Target, a bacterial Hpt domain-containing protein: MDFSVPAQRLGLEIEEYIDLIELFLETSETDISGMEKAAVVSDYAALAERSHSLKGSSGNLGLNEIYEKAKQIEANARNNSLEGLDNLLLHIKQQVVAITDSVKAQA

Starting antibody Fv, with heavy (HC) and light (LC) chains each numbered sequentially: VH: DVQLQESGPGLVKPSQSLSLTCSVTGYSGNIIVILNWIRQFPGNKLEWMGYIFSLGTISYNPSLKNRVSITRDTSKNQFFLKLNSVTAEDTARYYCTRRAQGEEYWGQGTLVTVSA VL: DIVMTQSQKFMSTSVGDRVSITCKASQNVGRFLAWYQQKPGQSPKLLIYSATSRRTGVPDRFTGSGSGTDFTLTINNMKSEDLADYFCQQINSDPFTFGAGTKLELK

A model of the two together, with the target as the first chain:
């Protein structure tokens, strides 16, 4: 993943952007785990809350693929639906791994 | 209906490893599923040992001090518990469970005795 | 670890009574609280999930209430088949933790 484009769009040096990405990676772990737990008990309100948090944090950092998947999870949760949740979460987890690997490669 | 069955040796010597298999049959249609190992000690205390989610997230009880591992074989609908360096304090009835969307299934449990 | 406290280890009751079993969490667990029933020689059985939702097939005389830290399982019109051990469990935070149980006995 090339961090220079989203860093430039936010008016940040690449090192500053990477610091925000590292914080995002920590908080995304909590949000993803919370979404999985909410799904297990069909707590659609909690699912919407956790996906909304991930949507906001990913959107603020220009992480569009994560943003769009979290947005879809939130919309489905508002309609009391788990439709496609396994595929949406799997994609998000794969993107988080890819971001983690990119941070390590730029260190 | 989903059914779970634990299997493995009922007697394990101290310092050895305990290995259990949970076989899952049946279909529920749930998309996010959590698979747990839970044990019940003499005196009825329940202790959660760890889980694996259907998407691969694993978590272990830190009270087990890194002695535990949980793995699965999705092609055989099985998941496994390994507990290393057992002592008499690990004597318990071991259950596997599957939980999703307001449903939860427990195996019958298997008694494991740790004794010289 | 979140400690789940069931302050009453034993409760004496009679057929037809209304029985309330309490469970307190040491930290806020939201609605991620389950109640289990266990009879001698059997595995625990889920009664209530998400603090208030009855599992399919559970009689409506079983009612779960509470959120956050204070939870109650109520049995209205207690029947002899309800004599059992009852456990609460939280799944809000890892490790998942159980209460020590409450045993219902006949007076």
């Amino acid at each position: 993943m090339d961090f220079s484009v989203p860093a430039q769009r936010l008016g940040l040096e690449i090192e500053e952007y990477i610091d925000l990405i590292e914080l995002f990676l920590e908080t995304s772990e909590t949000d993803i785990s919370g979404m999985e737990k909410a799904a297990v008990v069909s707590d659609y309100a909690a699912l919407a809350e956790r996906s909304h948090s991930l949507k906001g944090s990913s959107g603020n950092l220009g992480l569009n693929e994560i943003y769009e998947k979290a947005k879809q999870i939130e919309a489905n949760a508002r309609n009391n639906s788990l439709e496609g949740l396994d595929n949406l979460l799997l994609h998000i987890k794969q993107q988080v791994v890819a971001i983690t690997d990119s941070v390590k490669a730029q260190a | 209906d989903v059914q779970l069955q634990e299997s493995g040796p009922g007697l394990v010597k101290p310092s050895q490893s305990l290995s259990l298999t949970c076989s899952v049959t049946g279909y529920s249609g749930n998309i996010i599923v959590i698979l747990n190992w839970i044990r019940q000690f003499p005196g009825n205390k329940l202790e959660w040992m760890g889980y694996i989610f259907s998407l691969g997230t694993i978590s272990y009880n830190p009270s087990l001090k890194n002695r535990v591992s949980i793995t699965r074989d999705t092609s055989k609908n099985q998941f496994f518990l390994k507990l290393n360096s057992v002592t008499a304090e690990d004597t318990a009835r071991y259950y596997c469970t599957r939980r999703a969307q307001g449903e939860e299934y427990w195996g019958q449990g298997t008694l494991v005795t740790v004794s010289a | 670890d979140i400690v789940m406290t069931q302050s009453q280890k034993f409760m004496s009751t009679s057929v037809g009574d209304r029985v309330s079993i309490t469970c307190k969490a040491s930290q806020n667990v939201g609605r991620f609280l389950a109640w289990y029933q266990q009879k001698p020689g059997q595995s625990p059985k889920l009664l209530i999930y998400s603090a208030t939702s009855r599992r399919t097939g559970v009689p409506d005389r079983f009612t779960g209430s509470g959120s956050g830290t204070d939870f109650t399982l109520t049995i209205n019109n207690m029947k002899s088949e309800d004599l059992a051990d009852y456990f609460c469990q939280q799944i809000n935070s890892d490790p998942f933790t159980f209460g020590a149980g409450t045993k219902l006995e006949l007076k």

All structures and binding changes here were predicted by computation, and none was checked by measurement.

## Round 1: HC S54Y

HC Ser54, in CDR-H2, had no steady contact with the target. With tyrosine there, the design was predicted to bind far worse and was dropped. It could not be placed reliably on the target, perhaps because the ring lacked room in this loop.

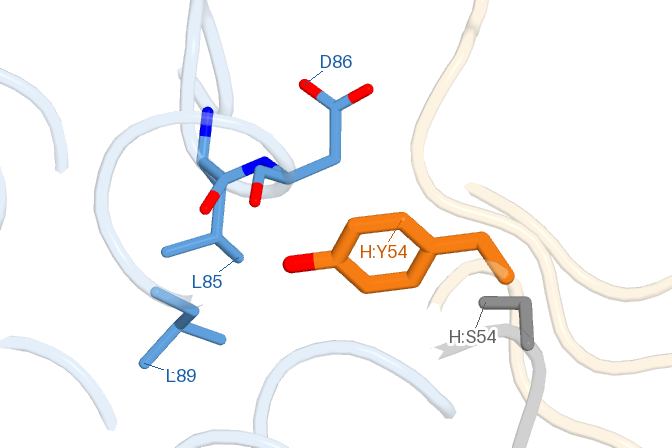
HC S54Y near target Leu85, Asp86 and Leu89, with the old side chain gray, the new one orange and the target blue. Here and below, any dashes link polar atoms that lie close in one sampled model; only those that persist from model to model count as bonds in the text.

## Round 2: HC F53L and S54Y

The same tyrosine was paired with a change at HC Phe53, which lay against target Glu36, Lys37 and Val40. The pair came out far ahead in the prediction and became the working design.

HC Leu53 touched target Ser33 and Glu36. HC Tyr54 rested on target Asp86 and hydrogen-bonded to its backbone, while the backbones of HC Tyr54 and Leu55 bonded to target Glu36, which HC Thr57 released. Set against round 1, this suggested that the smaller leucine let the loop accommodate tyrosine. F53L was not tried alone.

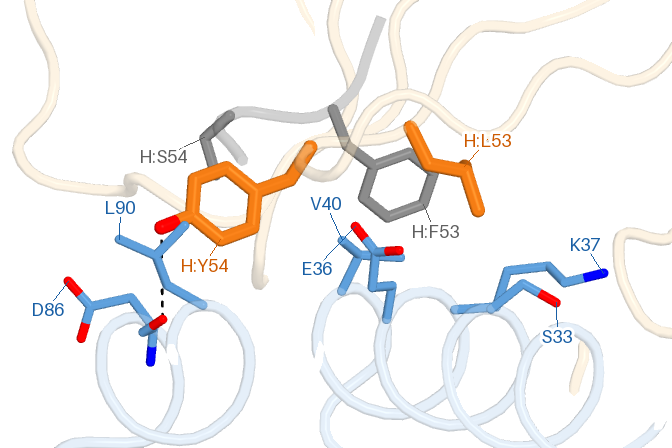
HC F53L and S54Y with target Ser33, Glu36, Lys37, Val40, Asp86 and Leu90.

## Round 3: HC L53N

HC Leu53 sat against target Ser33 and Glu36. Asparagine underperformed badly in silico and was set aside. No dependable binding geometry emerged. The two side chains are similar in size, so the position probably needed nonpolar character.

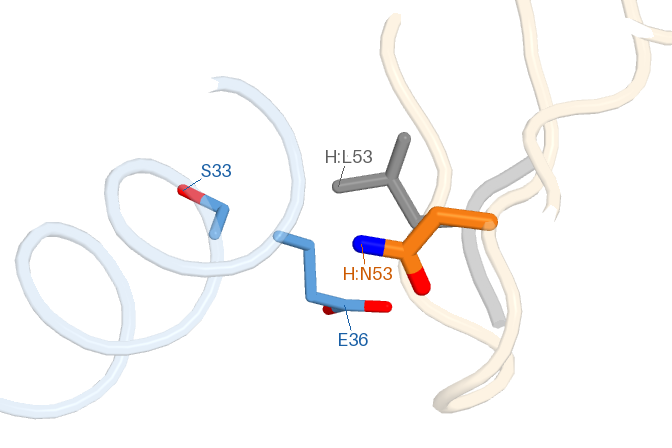
HC L53N, overlaid on the earlier pose, with target Ser33 and Glu36.

## Round 4: LC F32Y

In CDR-L1, LC Phe32 contacted target Val41 and Asp43. The change was predicted to boost binding and joined the working design. Tyrosine preserved those contacts and hydrogen-bonded to target Asp43, and HC Tyr51 gained contact with target Lys37. The hydroxyl likely helped by giving the carboxylate a partner without sacrificing ring packing.

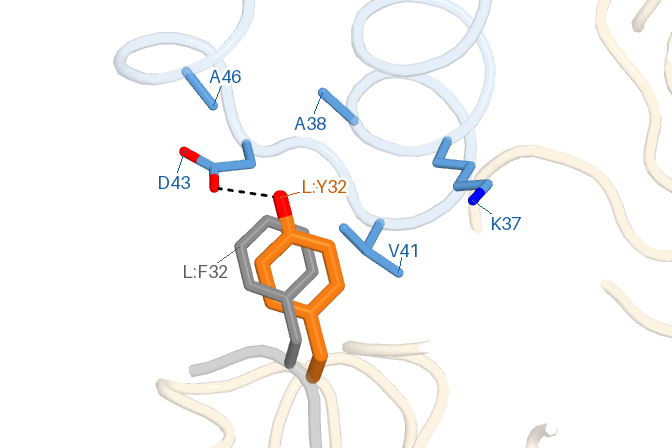
LC F32Y with target Lys37, Ala38, Val41, Asp43 and Ala46.

## Round 5: HC L55F and LC I91V

HC Leu55 nestled against target Glu36, Leu89, Leu90 and Lys93, and LC Ile91, in CDR-L3, touched target Val41. Together the changes were predicted to destabilize the complex strongly, and neither was kept.

Both new residues retained their partners, and HC Phe55 also reached target Ile32. However, HC Tyr54 lost target Asp86, while HC Ile31 bonded to it. The larger ring may have shifted CDR-H2, though the LC change could also have contributed.

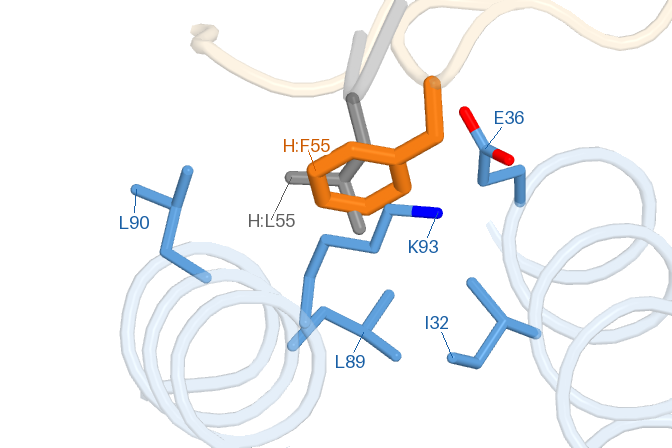
HC L55F with target Ile32, Glu36, Leu89, Leu90 and Lys93.

## Round 6: LC S50Y

LC Ser50, in CDR-L2, hydrogen-bonded to the backbone of target Val41. The tyrosine variant outperformed the working design in silico and replaced it.

The ring gave up that bond but covered target Val41 and Asp43 and hydrogen-bonded to the aspartate. HC Gly102 also gained a backbone bond with target Val40, although LC Ile91 loosened from Val41. As in round 4, tyrosine seemed to suit a nonpolar patch beside an acid.

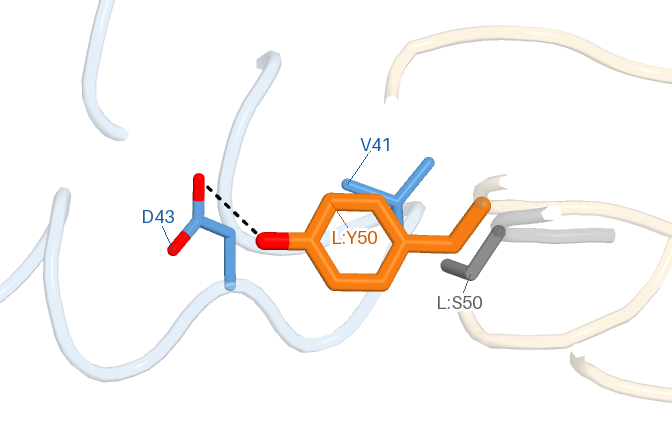
LC S50Y with target Val41 and Asp43.

## Round 7: HC Y54R

HC Tyr54 lay on target Asp86 and bonded to its backbone and to target Glu36. Arginine was predicted to diminish binding sharply, so tyrosine stayed.

HC Arg54 kept the Glu36 bond and formed a salt bridge with Asp86, but lost the ring's packing and the bond to the Asp86 backbone. HC Ile31 and Gly102 lost contacts too. A charge pair, which is costly to desolvate, apparently could not replace that fit.

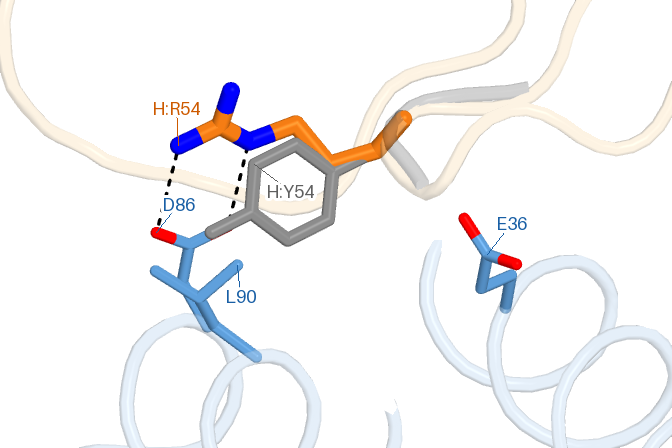
HC Y54R with target Glu36, Asp86 and Leu90.

## Round 8: HC L55Q

HC Leu55 occupied the site lined by target Glu36, Leu89, Leu90 and Lys93. Glutamine came out far behind in the prediction and was discarded. Its binding mode was left uncertain, plausibly because a polar amide is a poor partner for leucines.

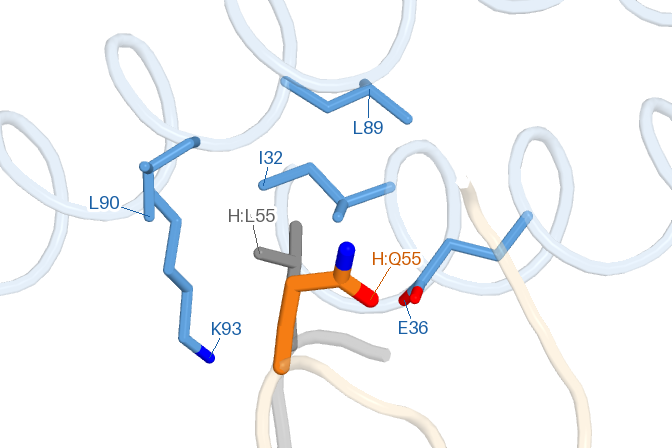
HC L55Q, overlaid on the earlier pose, with target Ile32, Glu36, Leu89, Leu90 and Lys93.

## Round 9: HC Q101F and LC I91V

HC Gln101, in CDR-H3, hydrogen-bonded to target Ser42 and touched Leu82, while LC Ile91 only grazed target Val41. Predicted to bind much worse, the variant was not adopted.

HC Phe101 touched the same residues but could not form the hydrogen bond, and LC Val91 had no lasting contact. Either loss may have mattered.

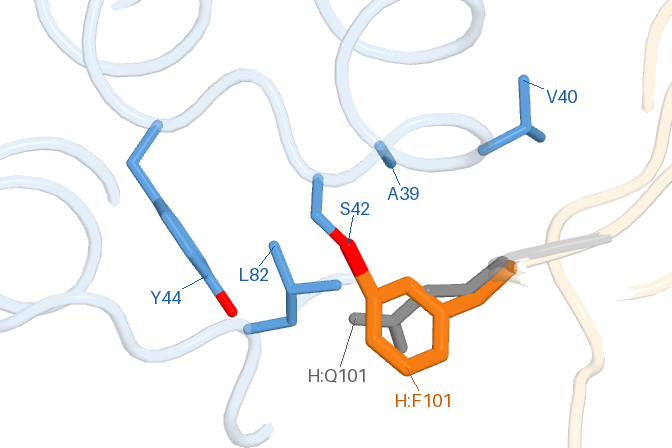
HC Q101F with target Ala39, Val40, Ser42, Tyr44 and Leu82.

## Round 10: HC T57N and Q101Y

HC Thr57, in CDR-H2, hydrogen-bonded to target Glu29, and HC Gln101 engaged target Ser42 and Leu82. This combination underperformed in silico, leaving the working design unchanged.

HC Asn57 bonded to target Ser33 instead. HC Tyr101 lay against target Val40, Val41 and Ser42 without the serine hydrogen bond, and HC Gly102 lost its bond to Val40. A ring may have disturbed the polar contacts of CDR-H3, but its effect was not isolated.

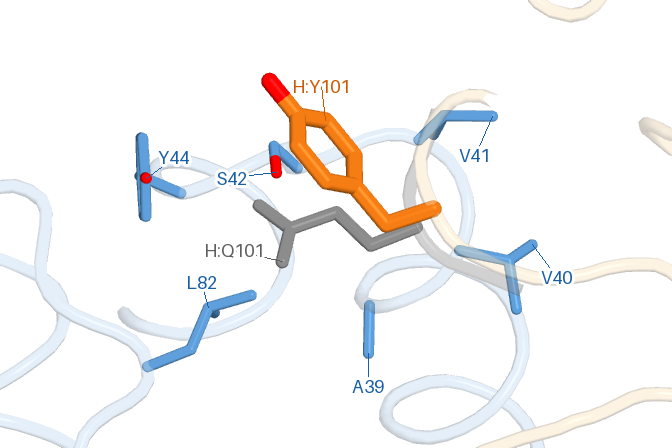
HC Q101Y with target Ala39, Val40, Val41, Ser42, Tyr44 and Leu82.

## Round 11: LC Y32F and Y49S

LC Tyr32 touched target Val41 and hydrogen-bonded to Asp43, and the framework residue LC Tyr49 also met Val41. A large drop in binding was predicted, and both tyrosines were retained.

LC Phe32 kept its packing but lost the hydrogen bond, reversing round 4. LC Ser49 made no steady contact, and LC Tyr50 slipped off target Val41, suggesting that the neighboring rings supported each other.

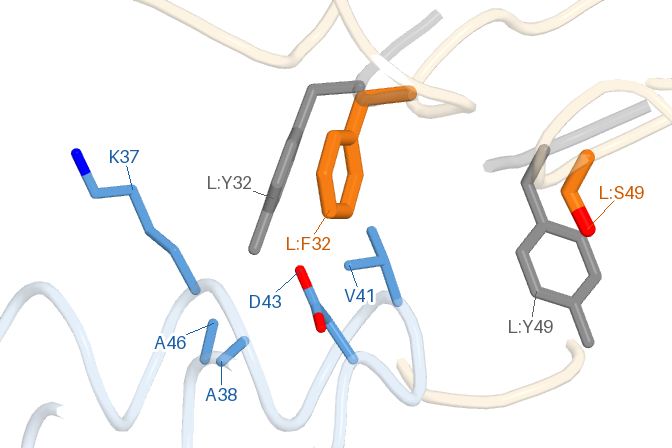
LC Y32F and Y49S with target Lys37, Ala38, Val41, Asp43 and Ala46.

## Round 12: HC Y51R

HC Tyr51, in CDR-H2, lay along target Lys37 and hydrogen-bonded to it. Arginine was predicted to destabilize the complex greatly and was rejected. It held no stable contact, and the salt bridge from LC Asp94 to target Lys37 disappeared. The added positive charge may have repelled the lysine or competed for the aspartate.

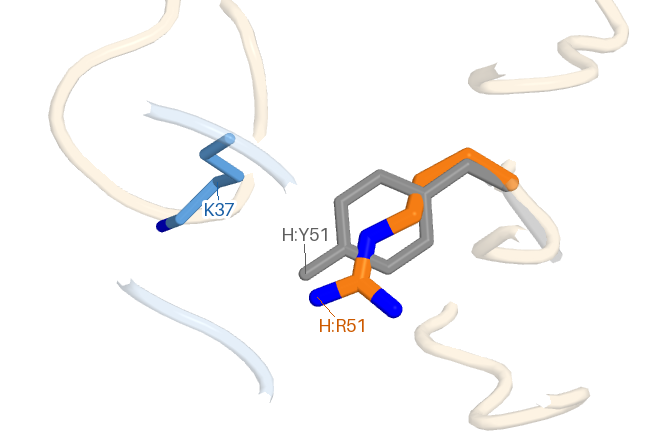
HC Y51R with target Lys37.

## Round 13: HC L55Y

HC Leu55 contacted target Glu36, Leu89, Leu90 and Lys93. Tyrosine fell far behind in the prediction and was not carried forward.

It kept those contacts and added a hydrogen bond to the target Leu90 backbone. Yet HC Tyr54 lost target Asp86, as in round 5, and HC Ile32 lost target Leu85. The extra bulk probably displaced its neighbors.

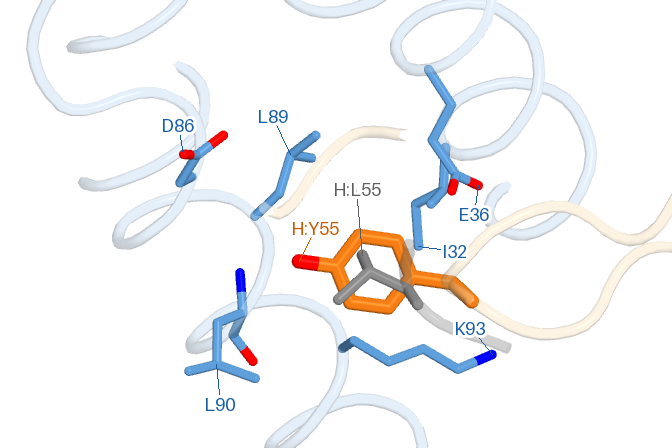
HC L55Y with target Ile32, Glu36, Asp86, Leu89, Leu90 and Lys93.

## Round 14: HC I32Y and T57N

HC Ile32, in CDR-H1, fitted among target Glu36, Ala39, Leu85 and Asp86, and HC Thr57 bonded to target Glu29. The double change was predicted to bind far worse and was dropped.

HC Tyr32 bonded to the backbones of target Leu85 and Asp86, and HC Asn57 to target Ser33 and Lys93. Meanwhile HC Tyr54 lost target Asp86 and HC Ile34 lost target Lys37. Crowding around Asp86 was a possible cause, though neither change was tested alone.

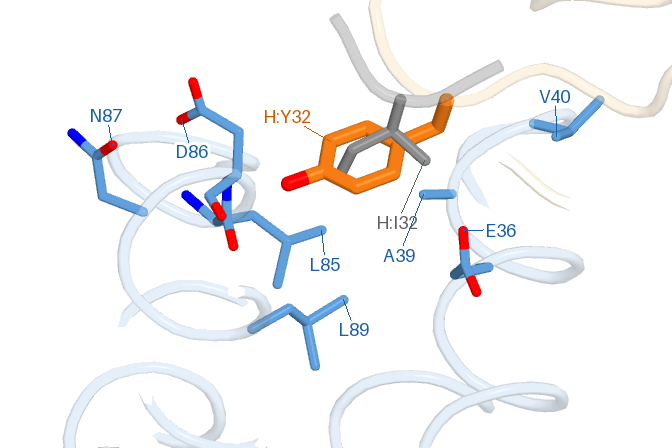
HC I32Y with target Glu36, Ala39, Val40, Leu85, Asp86 and Leu89.

## Round 15: HC L55M

HC Leu55 rested against target Glu36, Leu89, Leu90 and Lys93. Methionine was predicted to diminish binding, so leucine remained.

HC Met55 reached target Ile32 but left Lys93, and HC Tyr54 lost its bond to the target Asp86 backbone. The penalty was smaller than for glutamine or tyrosine, consistent with a site favoring leucine's shape as well as its hydrophobicity.

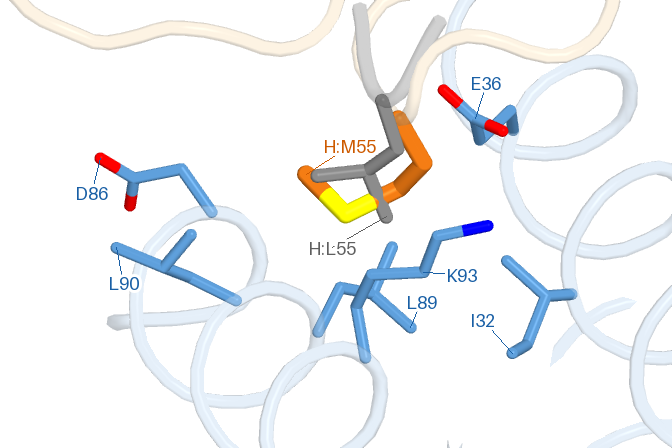
HC L55M with target Ile32, Glu36, Asp86, Leu89, Leu90 and Lys93.

## Round 16: HC R99E

HC Arg99, in CDR-H3, only brushed target Val40 and Val41. Glutamate underperformed severely in silico and was not kept. The complex could not be modelled with confidence. Such light contacts did not explain the result, though reversing the charge may have unsettled the loop or disfavored an acidic target.

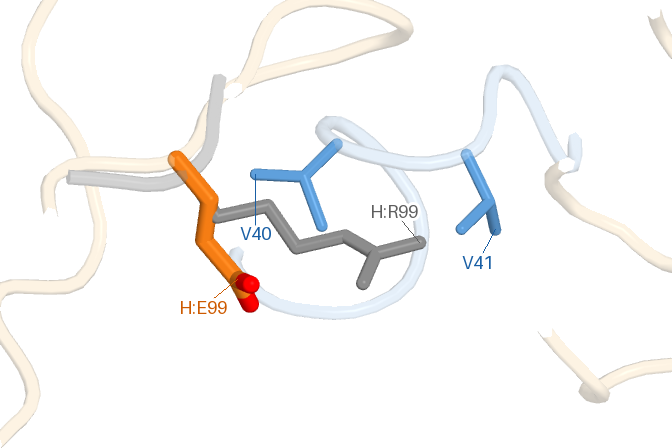
HC R99E, overlaid on the earlier pose, with target Val40 and Val41.

## The resulting design

The best design came from round 6 and carried HC F53L and S54Y with LC F32Y and S50Y. It was predicted to bind far better than the start, with a confidently modelled interface.

Its sequence: VH: DVQLQESGPGLVKPSQSLSLTCSVTGYSGNIIVILNWIRQFPGNKLEWMGYILYLGTISYNPSLKNRVSITRDTSKNQFFLKLNSVTAEDTARYYCTRRAQGEEYWGQGTLVTVSA VL: DIVMTQSQKFMSTSVGDRVSITCKASQNVGRYLAWYQQKPGQSPKLLIYYATSRRTGVPDRFTGSGSGTDFTLTINNMKSEDLADYFCQQINSDPFTFGAGTKLELK

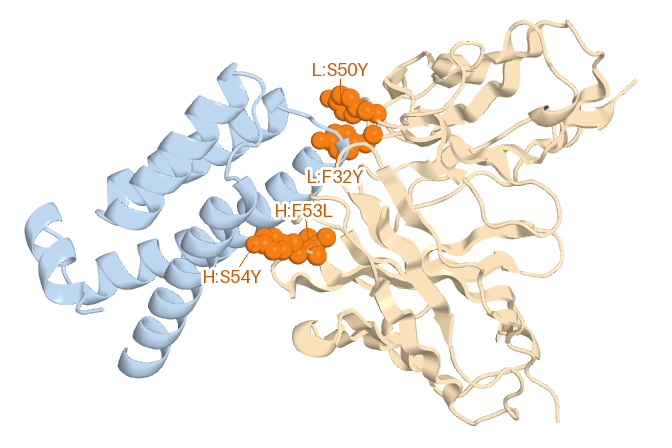
The whole final complex, with the target pale blue, the binder pale orange and the changed side chains as orange spheres.

## What the target wants

Around target Glu36, Asp86, Leu89 and Leu90, the predictions favored a closely fitted CDR-H2: nonpolar leucines at HC 53 and 55 flanking tyrosine at 54, with HC Ile32 alongside. At target Val41 and Asp43, they favored tyrosines at LC 32 and 50, offering both rings and hydrogen bonds, probably supported by LC Tyr49. Target Lys37 was best served by HC Tyr51 and the acidic LC Asp94. In CDR-H3, the favored design kept HC Arg99, with Gln101 bonded to target Ser42 and Gly102 to target Val40.

The predictions disfavored polar amides at HC 53 and 55, phenylalanine at 53 beside Tyr54, larger residues at 55, arginine at 51 or 54, and glutamate at 99. Rings at HC 32 and 101 also fared poorly, though only in paired changes. New hydrogen bonds or salt bridges did not improve predicted binding when HC Tyr54's hold on target Asp86 was lost.